# Reading substitutions in a nanobody against RepA

The target is replication protein RepA from Euryarchaeota: MYQMWLYMEGVRLTPVRRAPSKHRKIKDIDEKDIRISLIGAVISKKDFEFILDDGTGQINVICEEDVDFKEGDLVRVVGRLFTDVVQAEIVKKVEDMDMDLYNSVYELIKEYF

The starting nanobody, numbered sequentially along its chain: QVQLVESGGGLAQAGGSLRLSCAASGRTSRTMTMAWFRQPPGKEREFVAAGIFRLGRTLYADSVKGRFTISRDNAKNTVYLQMNSLKPEDTAVYYCAASRRLGPDFEDDYDYWGQGTQVTVSS

Co-folded model of the target and the binder:
């Protein structure tokens, strides 16, 4: 029902379904970002919410379902940004990633944006 | 997994006030978005108000803005709709709804619904 779009003030949610995610470190999140992709460690989990720490900051992640990740797990989160909270659309455990290499590549790619 | 029960409906005079309650039970969470919808006689169900309480945000249909207020009592896991300056046009069955999404775009994004409570506003 698109009538709810007309009543959702302060957030243009209509085009959000098609917005591509932008890969970010938390320190680099842009206030205009709609959908982002993050990689970091789960440092706190309670109910349908957890805190993600990527070494540059912390951000809260809200889940639609219970996830079986535990504190210390490295995860990738893709979701919608709501100011300082991410509503997760995808949360997947990341295994066997070289975080030093990942961080180096991220800083190099970031320079061209 | 979440049950919603509305109460507080009834008869009111135009210009009067009513307060609706929605008690939530089951696997609830403070991150849930809570909303009120209503179905006037012979019309489609329409959005009234939503509380995205995790973000501290509330949203209202233009027809009720300034007259209705959505709020939540975290201790009792209960959401309220304070309805002031009631009009005959506010006559409807009012439904409480909930979603685990922070900003559900559509009525279909709400997964949990109450059975509704009748509000009748006479002239």
């Amino acid at each position: 029902m698109y009538q709810m779009w007309l009543y959702m003030e302060g957030v243009r949610l209509t085009p959000v379904r098609r917005a591509p995610s932008k890969h970010r470190k938390i320190k680099d999140i842009d206030e205009k970002d709609i959908r982002i992709s993050l990689i970091g460690a789960v440092i706190s989990k309670k109910d349908f919410e957890f805190i993600l720490d990527d070494g540059t900051g912390q951000i809260n992640v809200i889940c639609e379902e219970d996830v079986d990740f535990k504190e210390g797990d490295l995860v990738r989160v893709v979701g919608r940004l709501f100011t300082d909270v991410v509503q997760a659309e995808i949360v997947k455990k990341v295994e066997d990633m070289d975080m030093d290499l990942y961080n180096s590549v991220y800083e190099l790619i970031k320079e061209y944006f | 997994q979440v049950q919603l029960v509305e109460s507080g409906g009834g008869l009111a005079q135009a210009g009067g006030s009513l307060r609706l309650s929605c008690a939530a039970s089951g696997r609830t969470s403070r991150t849930m978005t809570m909303a009120w919808f209503r179905q006037p006689p012979g019309k489609e169900r329409e959005f009234v108000a939503a509380g995205i309480f995790r973000l501290g945000r509330t949203l209202y249909a233009d027809s009720v803005k300034g007259r209705f207020t959505i709020s939540r009592d975290n201790a009792k896991n209960t959401v309220y709709l304070q309805m002031n300056s009631l009009k005959p046009e506010d006559t409807a069955v009012y439904y409480c709804a909930a979603s685990r999404r922070l900003g559900p775009d559509f009525e279909d994004d709400y997964d949990y619904w109450g059975q509704g409570t009748q509000v009748t506003v006479s002239s």

All structures and changes in binding described here are computed predictions, with no laboratory measurement behind them.

## D105Y

With the starting design as the baseline, what happens when the aspartate at nanobody position 105, in the CDR3 loop, becomes tyrosine?

Result: A large predicted loss, so the baseline stays. D105 rests against target L13, whereas the mutant cannot be placed reliably on RepA. Either the missing charge or the bulky ring could be responsible.

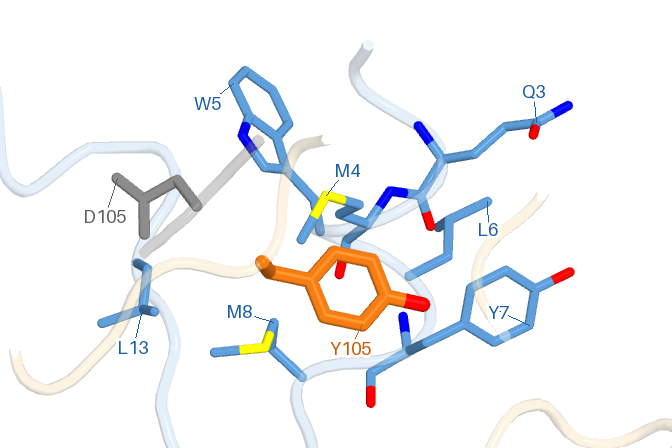
D105Y laid onto the baseline pose, with the old side chain gray, the new one orange and target residues, including W5 and L13, blue. These views use one predicted model apiece and draw its polar contacts as dashes; the description keeps to bonds found in a majority of the models.

## D105T

How does threonine, a small polar residue, fare at the same position?

Result: The predicted effect is negative, and the substitution is dropped. The nanobody shifts, and T105 hydrogen-bonds to the backbone of target G10 instead of touching L13. Nanobody F106 also leaves target R17, so the new bond comes at a price.

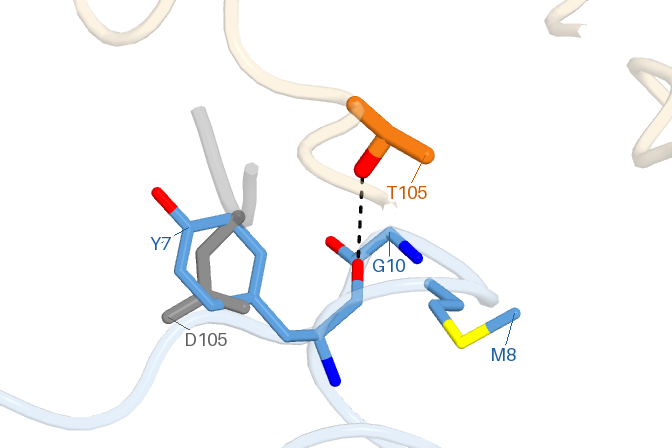
D105T near target Y7, M8 and G10, with the old binder laid onto the new pose.

## R101Q

What follows when neutral glutamine replaces the arginine at CDR3 position 101?

Result: The predicted loss is large. R101 lies against target E64 and Q87 and forms a salt bridge with E64. Glutamine can hydrogen-bond but offers no opposite charge, which may be why the mutant has no dependable binding pose.

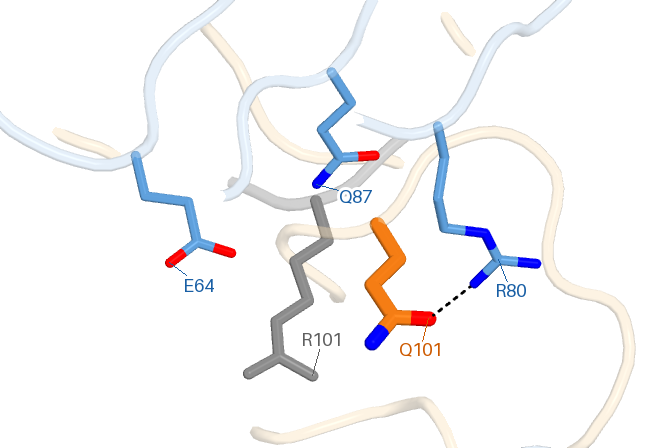
R101Q with target E64, R80 and Q87.

## R101S + D105I

What if both CDR3 positions change together, to serine and isoleucine?

Result: A strongly negative predicted effect. The pair removes the arginine that bridges to target E64 and the aspartate beside target L13, and no convincing complex emerges. Either substitution could account for this.

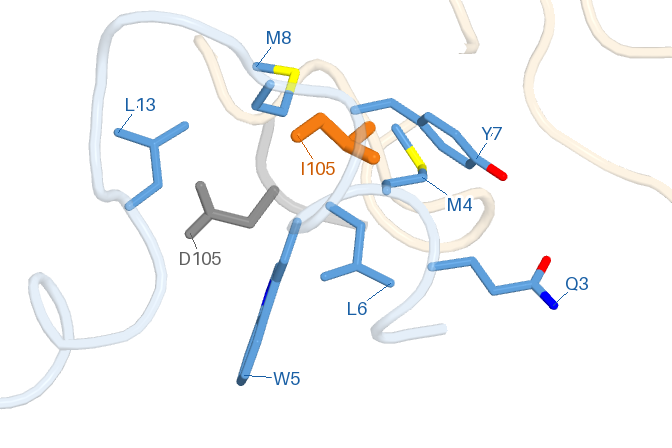
D105I from the double mutant, laid onto the baseline pose near target W5, M8 and L13.

## F106L

How does CDR3 respond when the aromatic ring of F106 gives way to leucine?

Result: This mutant shows a predicted loss. F106 leans on target R17, while leucine finds no lasting partner. A flat ring can lie along an arginine side chain, and hydrophobic character alone seems not to replace that fit.

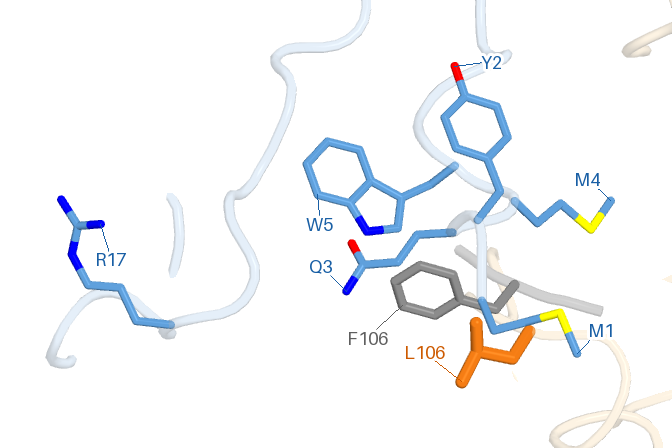
F106L with target M4, W5 and R17.

## F106D + E107P

What about aspartate at position 106, with proline next to it in CDR3?

Result: The predicted effect is negative. Nanobody F106 and E107 touch target R17 and M1 respectively, and neither replacement holds a contact. The pose moves and nanobody R54 gains packing against target E49, apparently too little to compensate. Proline may also constrain the loop, though its effect is not isolated.

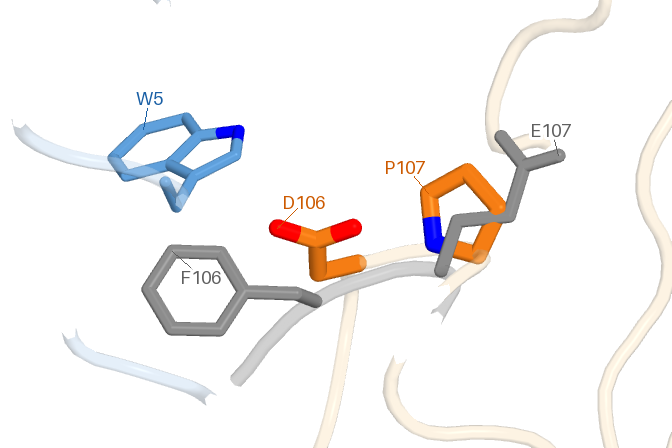
F106D + E107P near target W5, with the old binder laid onto the new pose.

## R57L + D105I

What happens when two charged residues, R57 in CDR2 and D105 in CDR3, turn hydrophobic?

Result: A large predicted loss follows. In the baseline, R57 only grazes target E9 and D105 meets target L13; the mutant has no trustworthy placement. Both mutants containing D105I fare badly, which casts suspicion on it without clearing R57L.

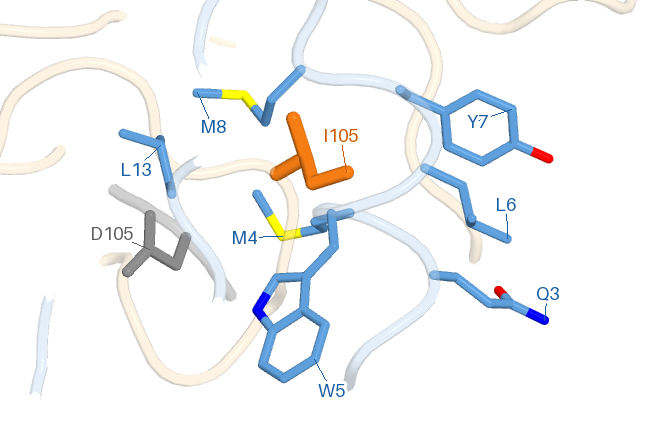
D105I from this pair, laid onto the baseline pose beside target W5, M8 and L13.

## L55F

In CDR2, what comes of exchanging leucine for the larger phenylalanine?

Result: The predicted effect is strongly negative. L55 nestles against target F82 and V85, but with phenylalanine the nanobody's position becomes uncertain. This hydrophobic patch may suit a branched side chain while lacking room for a rigid ring.

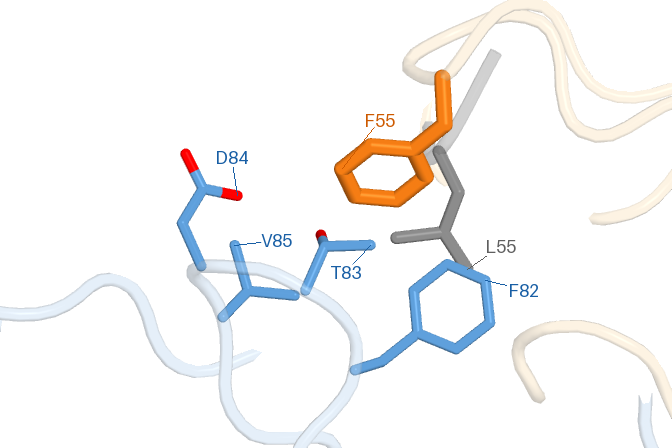
L55F with target F82, T83, D84 and V85.

## S29W + R57Q

How does tryptophan at CDR1 position 29 combine with glutamine at CDR2 position 57?

Result: Together they bring a large predicted loss. S29 touches target F48, whereas W29 has no stable contact. Q57 reaches target M1 in place of arginine's glancing contact with E9.

In the shifted pose, nanobody T28 picks up target F48 and nanobody F106 meets target R12. However, nanobody R27 loses both target F48 and its salt bridge to D66, and nanobody T31 leaves target I62. Tryptophan's bulk may disturb CDR1, although R57Q could contribute.

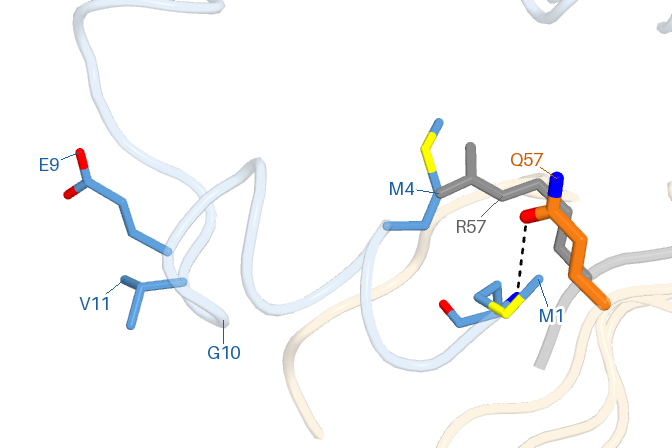
R57Q from the double mutant, with target M1, M4 and E9.

## L102W

What does tryptophan do in place of the leucine at CDR3 position 102?

Result: It causes a large predicted loss. L102 fits among target I62, F82 and V85, and its backbone hydrogen-bonds to target Q87. The mutant cannot be positioned with confidence, suggesting that tryptophan overfills this hydrophobic site.

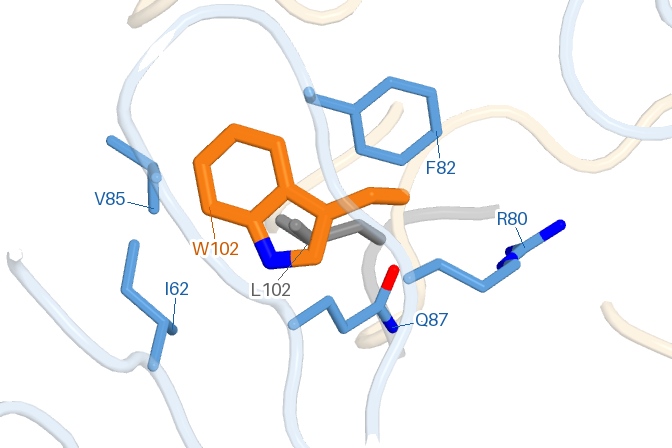
L102W with target I62, F82, V85 and Q87.

## R100K

What if CDR3 position 100 keeps its positive charge but carries it on lysine?

Result: A predicted loss. R100 lies against target F48 and E64, while K100 retains only E64 and the pose shifts. Arginine's flat guanidinium group probably offers the aromatic ring a surface that lysine lacks.

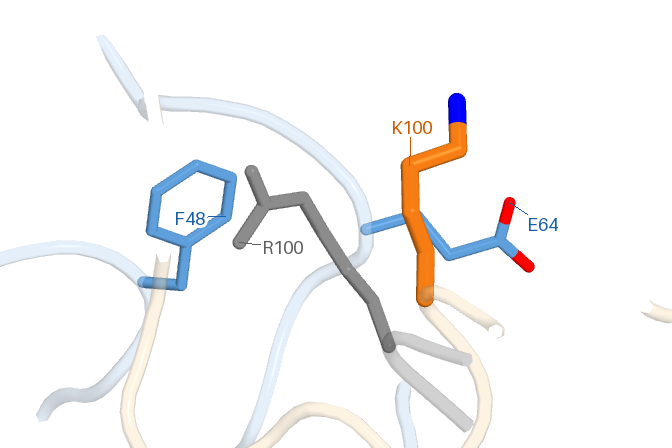
R100K with target F48 and E64.

## L59Q + L102E

How does the design fare when two leucines turn polar, to glutamine in CDR2 and glutamate in CDR3?

Result: The predicted effect is strongly negative, and the starting design remains the baseline. L59 contacts target M8, and L102 sits on target I62, F82 and V85. The mutant yields no credible pose. Burying a charge in that hydrophobic patch is a likely cause, but the share due to L59Q is unknown.

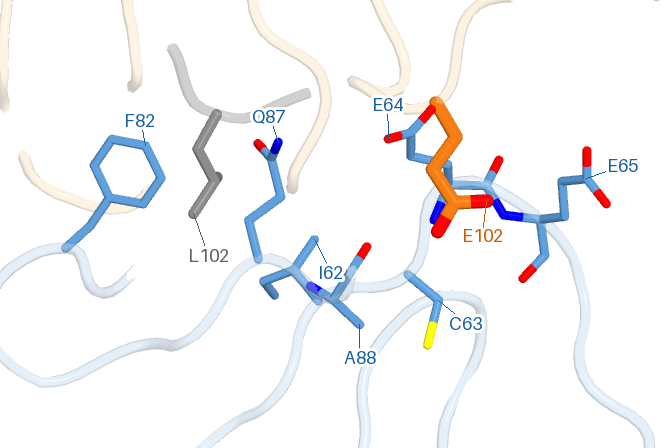
L102E from the double mutant, laid onto the baseline pose near target I62, E64, F82 and Q87.

## S29T

What does one extra methyl group do at CDR1 position 29?

Result: A predicted gain, and this mutant becomes the baseline. T29 itself gives up serine's contact with target F48 and makes no steady replacement. Its neighbours engage instead: T28 settles against F48, while R27 and R30 hydrogen-bond to the backbones of target E64 and D47 respectively.

Meanwhile, nanobody R27 loses its salt bridge to target D66, and nanobody R100 leaves target F48. Threonine's branching may favor a loop shape that serves the neighbouring residues better overall, without tryptophan's bulk.

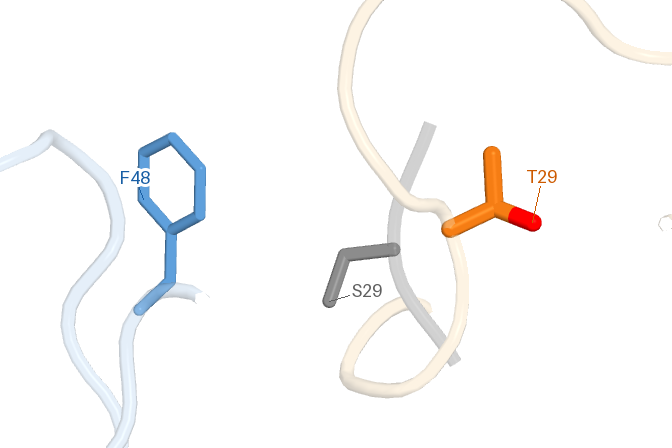
S29T with target F48.

## R100K + E107I

On the baseline carrying S29T, what happens when CDR3 takes lysine at 100 and isoleucine at 107?

Result: The predicted effect is positive, and both substitutions join the baseline. K100 preserves arginine's packing against target E64 and its salt bridge with E65. E107 has no stable contact by this stage, and I107 just brushes target M4.

R100K alone was unfavorable earlier, but arginine now has no contact with target F48 to lose, which may make lysine acceptable. The contacts do not really explain the gain, and neither substitution can be credited alone.

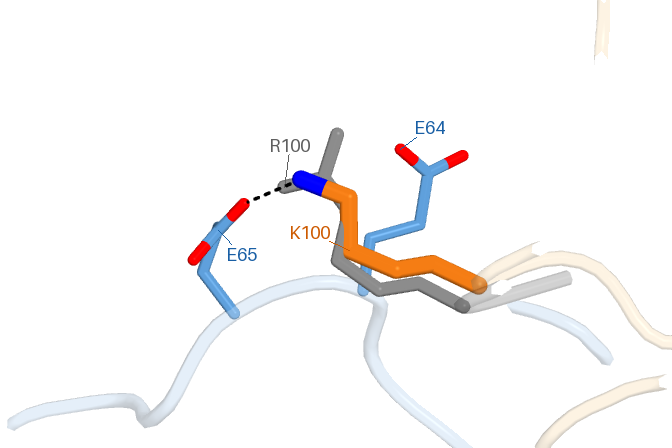
R100K from the double mutant, with target E64 and E65.

## R54Y

What is the effect of tyrosine in place of the arginine at CDR2 position 54?

Result: There is a predicted loss, so arginine stays. R54 forms a salt bridge with target E49 and rests on I62. Tyrosine hydrogen-bonds to target E49 and N60 and touches I62 and V85, but the nanobody moves. Its R30 loses the bond to target D47, and its L102 stops packing against target Q87. The new local contacts seem not to repay the lost charge pair and the disruption elsewhere.

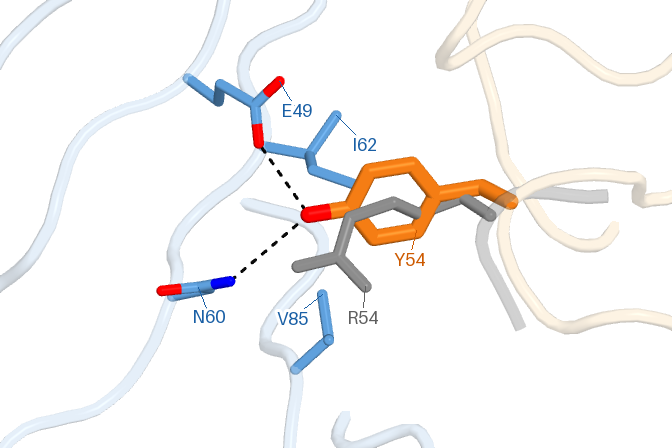
R54Y with target E49, N60, I62 and V85.

## D105V

How does the current baseline respond to small, hydrophobic valine at CDR3 position 105?

Result: With a large predicted loss. In this baseline, D105 lies against target W5 and forms a salt bridge with target R80. Valine cannot pair with that charge, a plausible reason why the mutant finds no reliable pose.

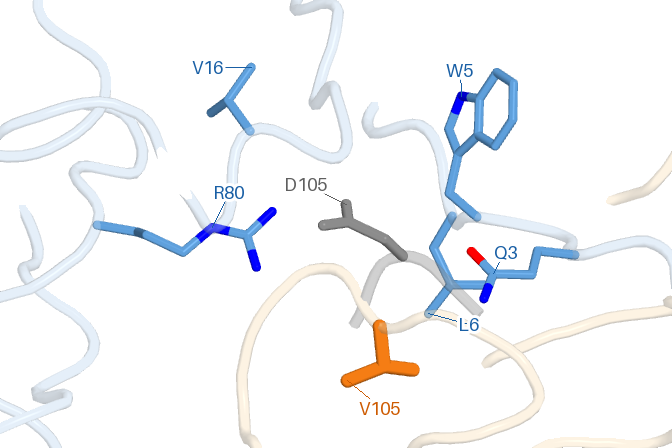
D105V with target W5, V16 and R80.

## D105N

What about asparagine, which has nearly the shape of aspartate but no charge?

Result: The predicted effect is strongly negative, and D105 is retained. N105 loses the contacts with target W5 and R80 and merely skims Y7. As the pose shifts, nanobody R30 loses its bond to target D47, and nanobody framework residue F47 parts from target M4. With shape so nearly preserved, charge is the likeliest explanation, consistent with every other replacement at 105.

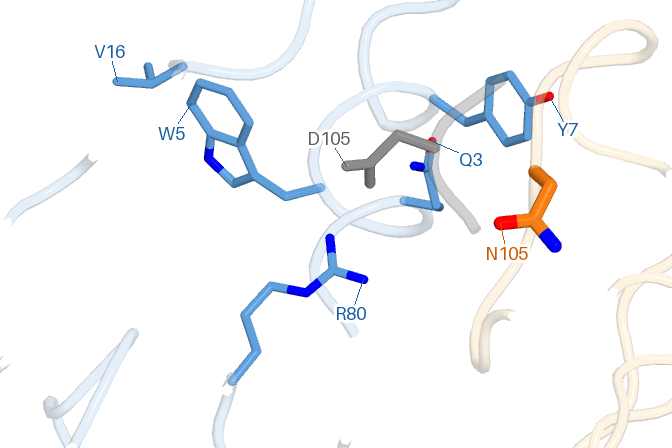
D105N with target W5, Y7 and R80.

## The final design

The best design overall carries S29T + R100K + E107I: QVQLVESGGGLAQAGGSLRLSCAASGRTTRTMTMAWFRQPPGKEREFVAAGIFRLGRTLYADSVKGRFTISRDNAKNTVYLQMNSLKPEDTAVYYCAASKRLGPDFIDDYDYWGQGTQVTVSS

It shows a predicted gain over the start, and its interface is modelled with moderate confidence.

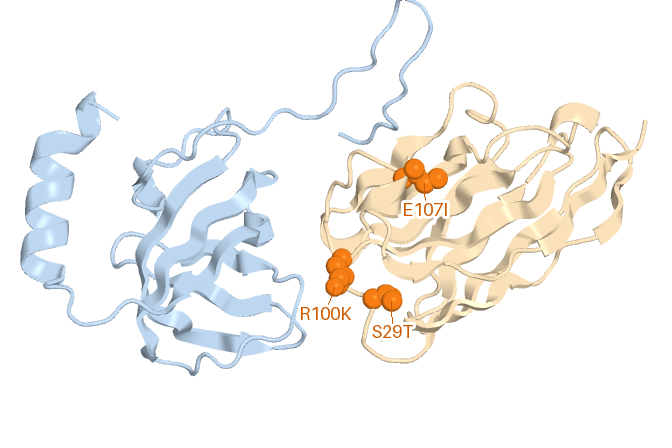
The final complex, with RepA pale blue, the nanobody pale orange and the side chains of S29T, R100K and E107I as orange spheres.

## What RepA wants from a binder

The predictions favor leucine-sized hydrophobic side chains at nanobody positions 55 and 102, covering the target patch formed by I62, F82 and V85. They also favor matched charges: nanobody R54 with target E49, nanobody R101 with target E64, and nanobody D105 with target R80. A positive residue at nanobody position 100 pairs with target E65, and the choice of lysine or arginine appears to depend on the rest of the design.

In CDR1, the favored threonine at 29 seems to act indirectly, with R27 and T28 meeting target F48 and R30 reaching target D47 and E49. Phenylalanine is preferred to leucine at nanobody position 106 and ends up against target P15. Framework residues F37 and F47 cover target M4, though neither is varied here.

The predictions argue against larger aromatic rings at 55 and 102, and against removing the charge at 54, 101 or 105, even when the replacement looks similar or makes new contacts of its own.